# Minibinder Edits Against a Hint-Domain Protein

## The target, its site and the starting design

The target is a Hedgehog/Intein (Hint) domain-containing protein from Paenibacillus; the chain shown may be only one domain of it. Hint domains are best known from proteins that cut and splice themselves.

Target sequence: MKHWIGRHVVIERLDGGRTTVEGILKGWDPVQEKAILGPDELAIPFRAIHRIMPKTAYPVLNSIGYSVHHTIQFDNAVYFGSCVMVWRGNRLIHPKAVLASHDEETVTLTSGQRLRKDEHHFVVRSLRGNA

The binder is a 78-residue helical minibinder.

Starting design: SSEEYKEVLREELKENREFLSYLRENPEERPIRRPIIKENYSRMKGVYEEAKRQGVVSPEEKREAEEILEEFRRMLRQ

Structure prediction before any mutation:
């Protein structure tokens, strides 16, 4: 998430309405468990976040999720327990998985299964997962 | 579990129905959003094929999925 600071994001919240907020991501604080959106520095607790994604031209259209390519994206998926789709080529081998850890070459799922990053791709569907 | 594949298929059907409805109402957005259109098509196609392999696709879900995938293909040919 830190390499997304300064980007325009859309956050879907878990409150009683289907509410979204958007703005420039100014802060991402895992110690205090909050995100800060500008310009008003709106603080959003992580527990209230259902989904966070880059702003598209279609904010009312649900995101396709985001593919995980960068170390920080893997770090965030592990930290939040994100719900992740696992693909090998065009085959969906895990519709809902959670990452336990990763290194330069592999991802380890909470099931204990180890997957090579160069043979699989991972799609986060929601920041907080329930796999 | 096979239920997880069906659940993800239902999510894809809902999301992509809304996505394609927006693009029908806003055709000037189609060329701008072409990378997202391709990504959504590929993902839904893969989810649908895997749910079929798992044997969890109802006849109604099959019809809806195939209609949505055909609309994606029409938009991508433009």

Structures and binding outcomes alike are computed here; nothing has been measured. Residues are numbered along each chain.

The site mixes greasy and positively charged surface. Target Ile64, Met85, Trp87, Leu92 and Pro95 offer hydrophobic contacts, while Arg51, Arg91, Lys96 and Arg125 offer positive charge. The starting design meets it with its first two helices. On helix 1, binder Tyr5 sits on Leu92 and Pro95, and Glu7, Glu11, Glu12 and Glu15 pair with the positive residues. On helix 2, Arg43 lies on Ile64 and Met85, Val47 on Trp87, and Glu50 pairs with Arg91.

Each variant below is compared with the running best, which at first is the starting design.

## 1. Glutamate 12 to methionine

This variant changes glutamate 12 to methionine, on helix 1. It ranks about level with the running best, and the edit is not carried forward. Glu12 forms a salt bridge with target Arg125; Met12 instead rests on Ile64, Met85 and Arg125. Hydrophobic contact may roughly repay the lost charge pairing.

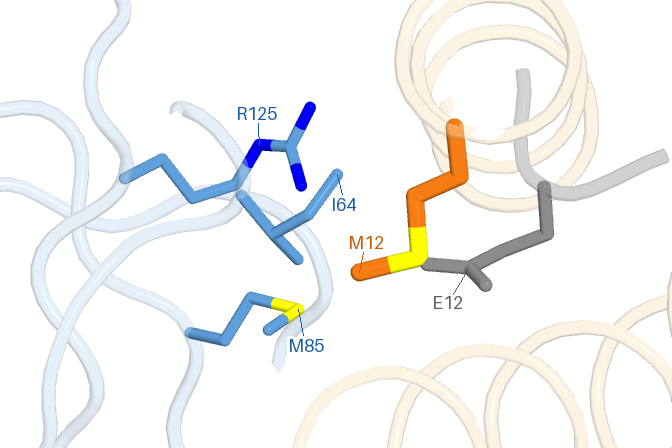
Glutamate 12 to methionine, with the old side chain gray, the new one orange, and target Ile64, Met85 and Arg125 blue. In every panel, a dashed line is a polar contact in that particular model; the text goes by what most predictions agree on, which may be fewer bonds.

## 2. Glutamate 7 to tyrosine with glutamate 15 to leucine

Two helix 1 edits come together: glutamate 7 to tyrosine and glutamate 15 to leucine. The pair ranks far lower, so neither is kept. Glu7 pairs with target Lys96, and Glu15 with Arg51 and Arg125. Neither replacement carries a charge to keep those salt bridges, a possible cost. The new binding pose is not modelled reliably, and the test cannot say which edit matters more.

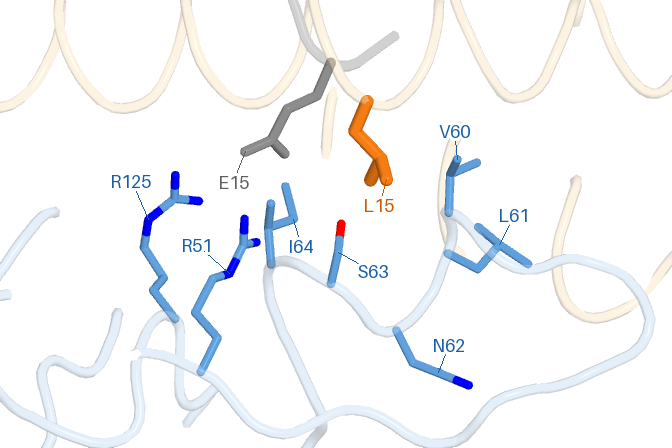
Glutamate 15 to leucine, near target Arg51, Ser63, Ile64 and Arg125.

## 3. Glutamate 29 to tyrosine with isoleucine 36 to alanine

Here glutamate 29 becomes tyrosine and isoleucine 36 becomes alanine, both on helix 2. The variant ranks lower and the running best stands. Neither original residue holds a steady contact with the target, and the new pose is uncertain. The contacts therefore leave the drop unexplained, and the two edits are not separated.

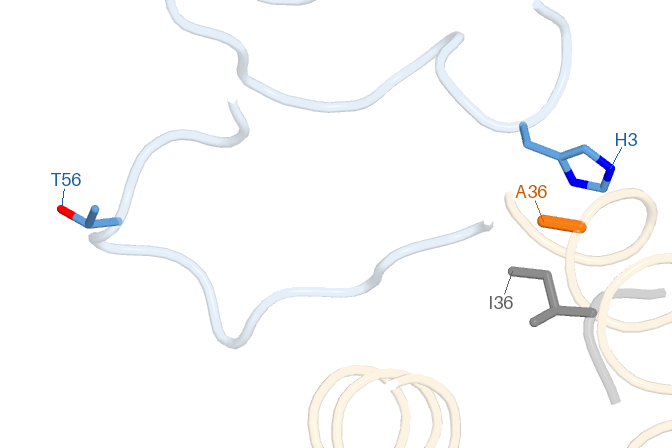
Isoleucine 36 to alanine, with target His3 and Thr56 drawn.

## 4. Glutamate 50 to arginine

One edit, glutamate 50 to arginine, reverses a charge on helix 2. It ranks far lower and is dropped. Glu50 forms a salt bridge with target Arg91 and lies against Leu92. Arginine would bring positive charge towards positive charge, so repulsion is a likely reason, although the variant's own pose is not trustworthy.

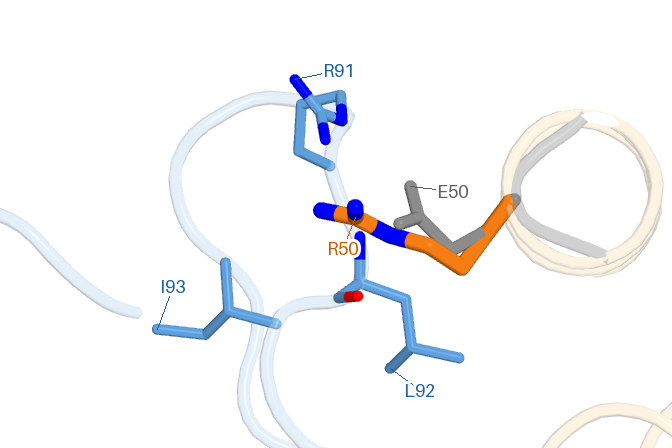
Glutamate 50 to arginine, the variant laid onto the earlier design's pose, near target Arg91, Leu92 and Ile93.

## 5. Glycine 46 to tyrosine

This variant replaces glycine 46, on helix 2, with tyrosine. The result ranks far lower, and glycine stays. Gly46 only grazes target Trp87 and Asn90, having no side chain to offer. A likely reading is that so bulky a ring does not fit where the helix runs close to the target; no dependable pose is available to confirm it.

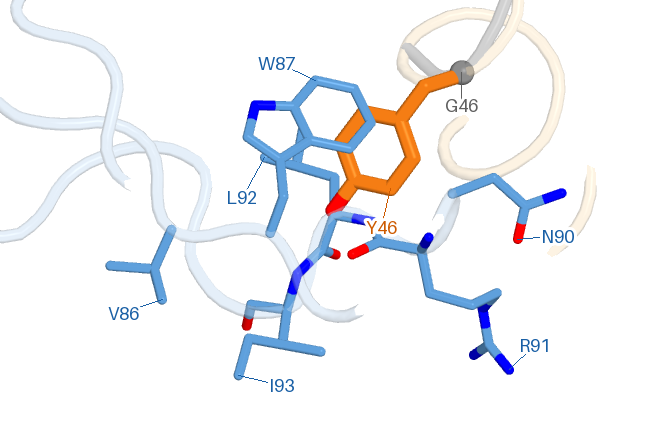
Glycine 46 to tyrosine, the variant laid onto the earlier design's pose, near target Trp87, Asn90 and Arg91.

## 6. Glutamate 15 to lysine

Glutamate 15 on helix 1 is changed to lysine. This variant ranks higher and becomes the running best, so Lys15 is carried forward. The salt bridges from Glu15 to target Arg51 and Arg125 disappear. In their place, Lys15 lies against Ser63 and Ile64, and its side chain hydrogen-bonds to the backbone of Arg125. Nearby, binder Glu7 switches its salt bridge from Lys96 to Arg125, and Tyr22 gains contact with Val60. Lysine's long, polar-tipped chain may suit this spot by combining packing with a hydrogen bond.

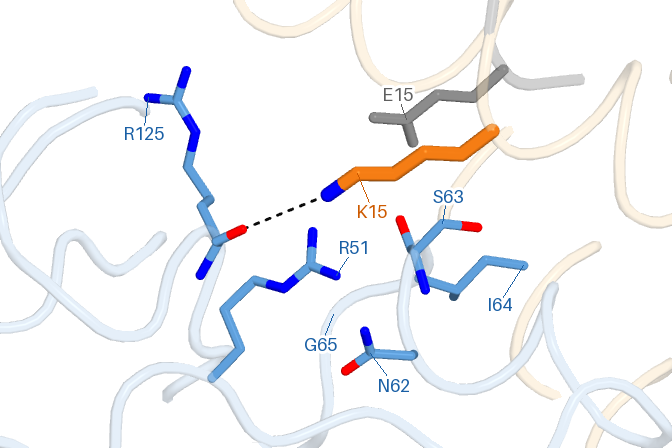
Glutamate 15 to lysine, near target Arg51, Ser63, Ile64 and Arg125.

## 7. Tyrosine 5 to isoleucine with valine 47 to leucine

The edits are tyrosine 5 to isoleucine on helix 1 and valine 47 to leucine on helix 2. Together they rank far lower, and neither is kept. Tyr5 hydrogen-bonds through its side chain to the backbone of target Leu92 and packs against Leu92 and Pro95; Ile5 keeps only Pro95. Val47 sits on Trp87, which Leu47 merely grazes. The binder also shifts in its pose. Isoleucine has no polar group to replace tyrosine's hydrogen bond, which probably hurts, but the share due to each edit is unknown.

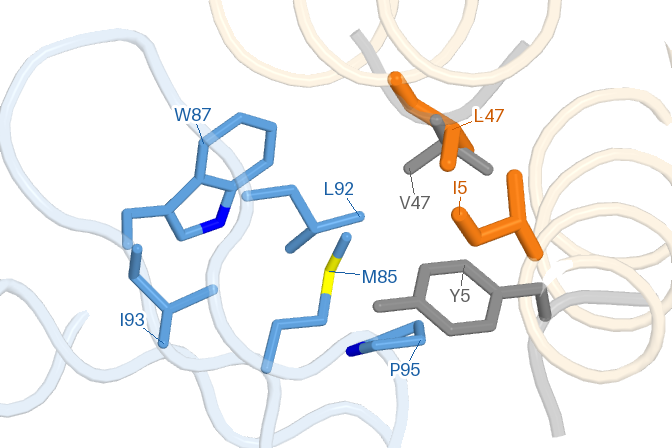
Tyrosine 5 to isoleucine and valine 47 to leucine, near target Trp87, Leu92 and Pro95.

## 8. Valine 8 to isoleucine with arginine 43 to isoleucine

Valine 8 on helix 1 and arginine 43 on helix 2 both become isoleucine. The variant ranks higher, and both edits enter the running best. Ile8 keeps Val8's contacts with target Met85 and Pro95 but loses Arg125. Arg43 gives up a hydrogen bond to the backbone of Gly65, while Ile43 still covers Met85 and Val123. As the pose shifts, binder Glu7 and Glu11 both pair with Lys96. A hydrophobic side chain plausibly suits Met85 and Val123 better than a charged one, though the gain belongs to the pair.

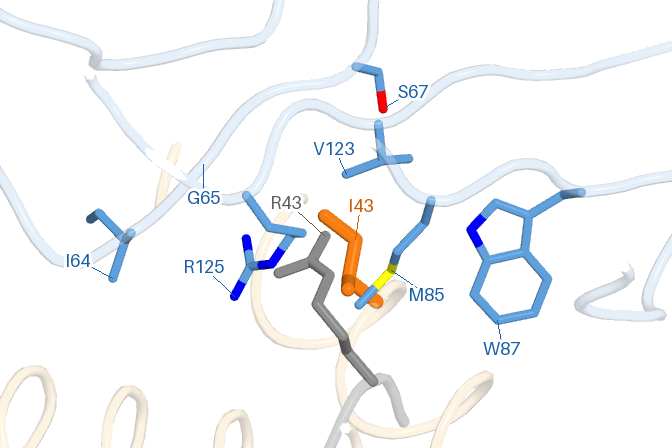
Arginine 43 to isoleucine, near target Gly65, Met85, Val123 and Arg125.

## 9. Phenylalanine 19 to isoleucine with glutamate 39 to glutamine

This variant combines phenylalanine 19 to isoleucine, on helix 1, with glutamate 39 to glutamine, on helix 2. It ranks lower and is set aside. Phe19 covers target Leu61 and Ile64; Ile19 touches Val60 and Ile64 instead. Glu39 hydrogen-bonds to both the side chain and the backbone of Ser67 and packs on Tyr66, whereas Gln39 only brushes these residues. The lost hydrogen bonds may explain part of the drop, but the edits are not tested apart.

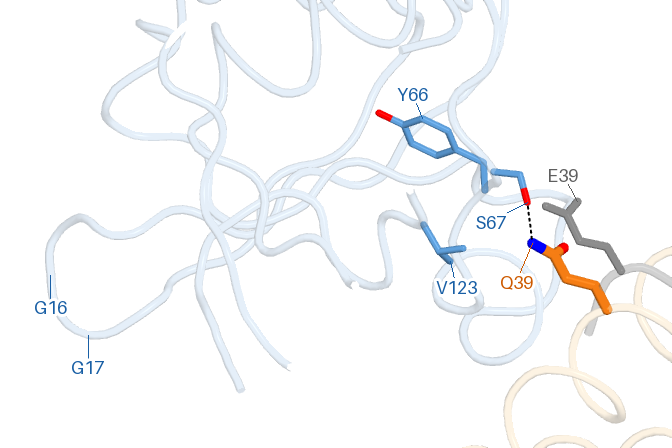
Glutamate 39 to glutamine, near target Tyr66 and Ser67.

## 10. Lysine 15 to aspartate with glutamate 18 to aspartate

Two helix 1 positions change, lysine 15 to aspartate and glutamate 18 to aspartate. The pair ranks lower, leaving the running best in place. Lys15 packs on target Ser63 and hydrogen-bonds to the backbone of Arg125, despite the like charge nearby. Asp15 makes only slight contact there. Glu18 grazes Val60, and Asp18 reaches nothing steadily. Aspartate's shorter side chain is a probable factor, with position 15 having more contact to lose.

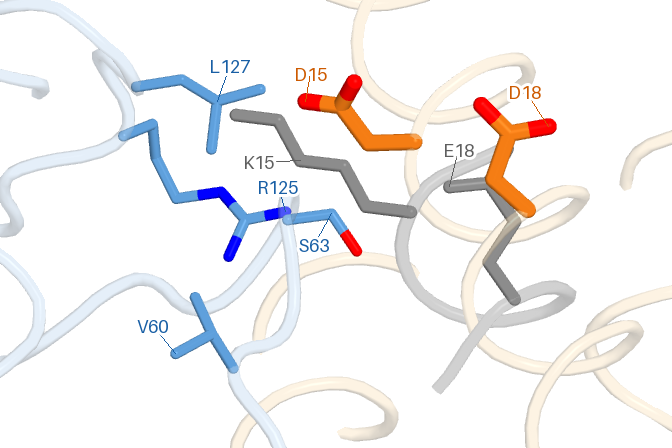
Lysine 15 to aspartate and glutamate 18 to aspartate, near target Val60, Ser63 and Arg125.

## 11. Glycine 46 to serine

Glycine 46 is edited again, this time to serine. It ranks lower, and glycine is retained. Gly46 scarcely meets target Trp87, while Ser46 packs on it, so the added contact brings no predicted benefit. Even a small side chain may crowd this position, in keeping with the larger drop for tyrosine.

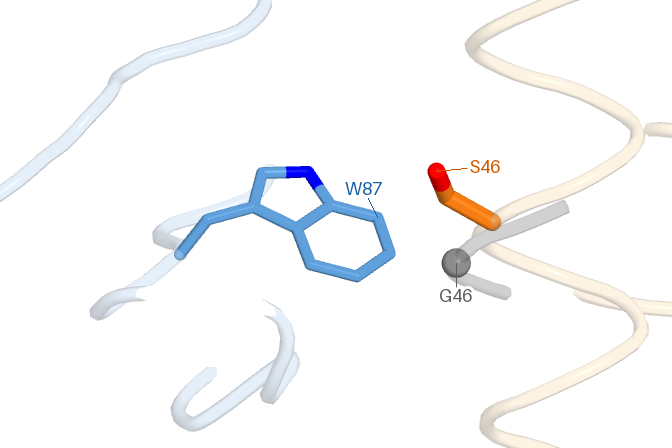
Glycine 46 to serine, beside target Trp87.

## 12. Isoleucine 36 to valine

The edit is isoleucine 36 to valine, the removal of one carbon on helix 2. Even so, the variant ranks lower and is not kept. Ile36 just reaches target Ile64, and Val36 actually packs on it. Elsewhere, binder Phe19 trades Leu61 and Ile64 for Val60, and Asn40 gains a hydrogen bond to Arg125. These mixed changes do not clearly account for the result.

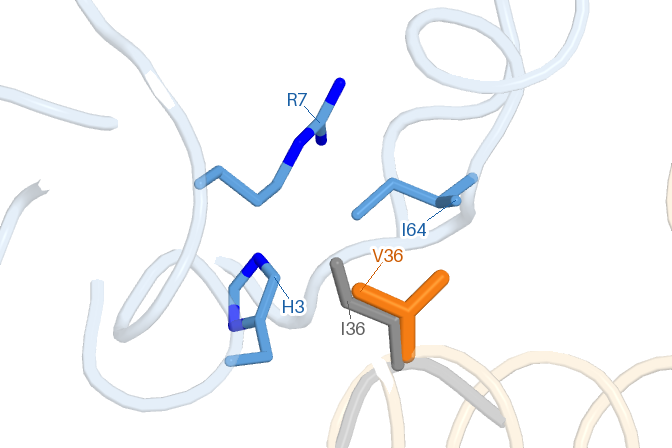
Isoleucine 36 to valine, the old binder laid onto the new pose, near target His3, Arg7 and Ile64.

## 13. Isoleucine 36 to aspartate with valine 47 to aspartate

Both edits put aspartate on helix 2, at isoleucine 36 and valine 47. The variant ranks far lower, and neither edit survives. Val47 lies on target Met85 and Trp87, while Ile36 has only slight contact with Ile64. Placing negative charge against hydrophobic surface is a likely penalty, but the new pose is unreliable and the edits are not isolated.

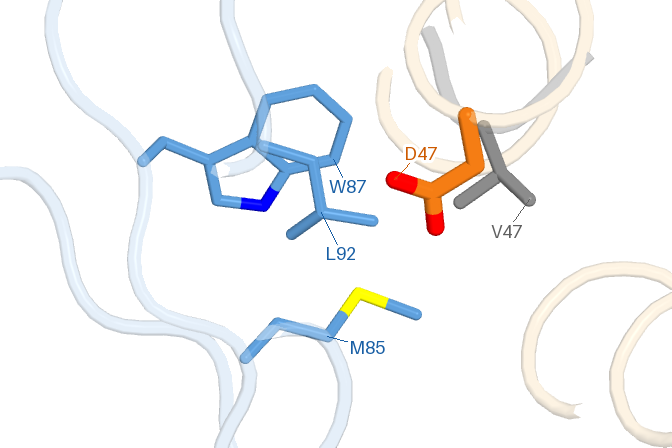
Valine 47 to aspartate, the variant laid onto the earlier design's pose, near target Met85, Trp87 and Leu92.

## 14. Tyrosine 5 to leucine

Tyrosine 5 alone is replaced, by leucine. The variant ranks far lower, so tyrosine remains. As with isoleucine, packing on target Pro95 survives, but the hydrogen bond to the backbone of Leu92 and the packing on Leu92 vanish. The pose moves, and binder Glu50 loses its own hydrogen bond to that backbone. Leucine's lack of a polar group is a probable reason.

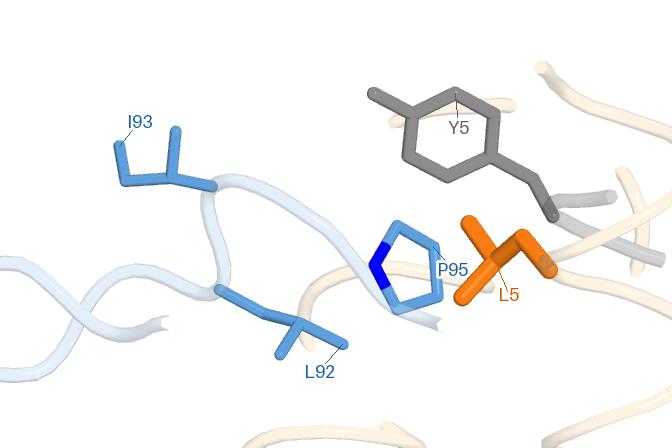
Tyrosine 5 to leucine, near target Leu92, Ile93 and Pro95.

## 15. Glutamate 39 to alanine

Here glutamate 39 alone becomes alanine. It ranks lower, and glutamate is kept. All of Glu39's contacts with target Tyr66 and Ser67 go, including both hydrogen bonds; the pose shifts and binder Val47 leaves Met85. Alanine is too small and nonpolar to replace those interactions, which probably contributes.

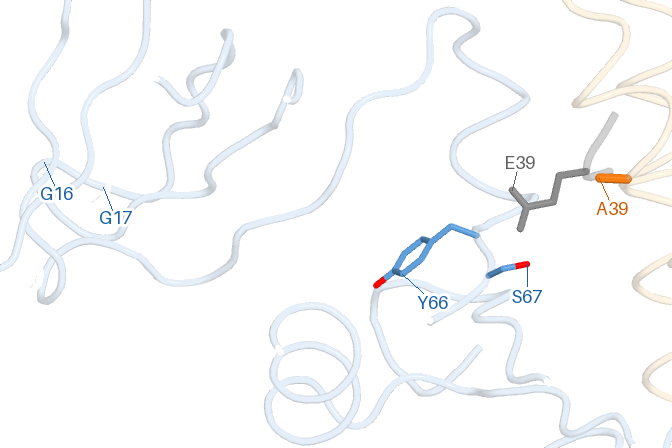
Glutamate 39 to alanine, near target Tyr66 and Ser67.

## 16. Glutamate 12 to serine with glutamate 39 to threonine

The edits are glutamate 12 to serine on helix 1 and glutamate 39 to threonine on helix 2. Together they rank far lower and are rejected. Ser12 loses packing on target Met85 and the salt bridge with Arg125. Thr39 has no steady contact, where Glu39 holds Tyr66 and Ser67. The pose also shifts. Two shorter side chains giving up contacts at once may explain the drop, without showing how it divides.

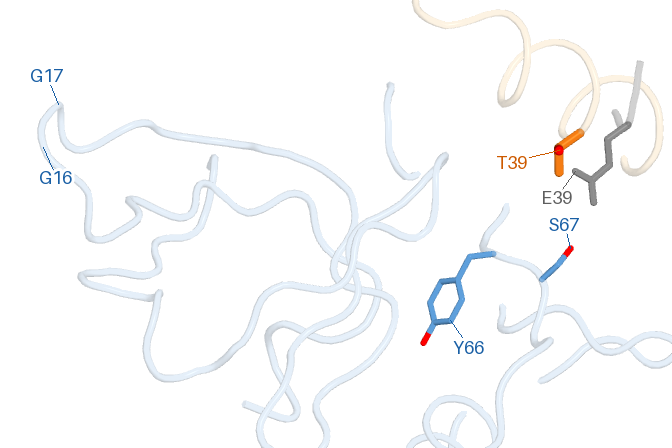
Glutamate 39 to threonine, near target Tyr66 and Ser67.

## The overall best and what this target wants

The overall best is the variant from section 8, which carries valine 8 to isoleucine, glutamate 15 to lysine and arginine 43 to isoleucine. It ranks far higher than the starting design, by prediction only.

Final design: SSEEYKEILREELKKNREFLSYLRENPEERPIRRPIIKENYSIMKGVYEEAKRQGVVSPEEKREAEEILEEFRRMLRQ

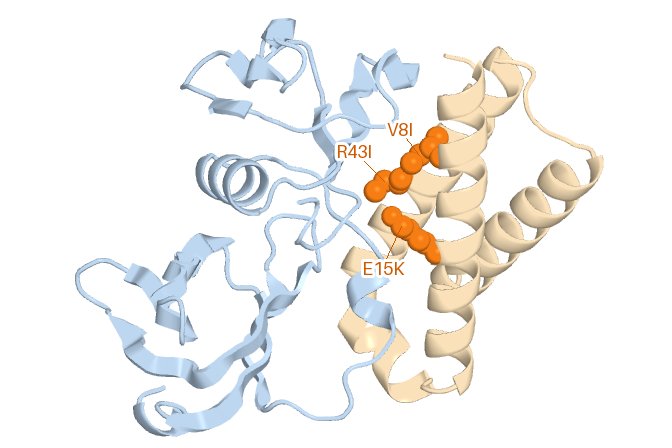
The whole final complex, target pale blue and binder pale orange, with the side chains that differ from the start as orange spheres.

The predictions favor a binder that matches the site's alternation of greasy and polar surface. Position 5 wants tyrosine, which combines packing on target Leu92 and Pro95 with a hydrogen bond; leucine alone is predicted to be much worse. Position 50 wants a negative side chain facing Arg91, and arginine should be avoided. Position 39 favors glutamate, which reaches Ser67: alanine alone ranks lower, and glutamine and threonine do no better in paired edits.

Position 15 favors lysine over the original glutamate, so pairing opposite charges is not always the best answer. Isoleucine at 8 and 43 suits the surface around Met85, although the two are tested only together. Valine at 47 belongs over Met85 and Trp87, with the caution that leucine and aspartate there are tried only alongside other edits. Position 46 should stay glycine, since both serine and tyrosine rank lower. Isoleucine 36 is also best left alone, for reasons the contacts do not reveal.

Position 12 is less clear: methionine ranks level in the starting design, and serine fails only in company. Above all, the predictions warn against judging an edit by contact alone, since Ser46 and Val36 both gain packing and still rank lower.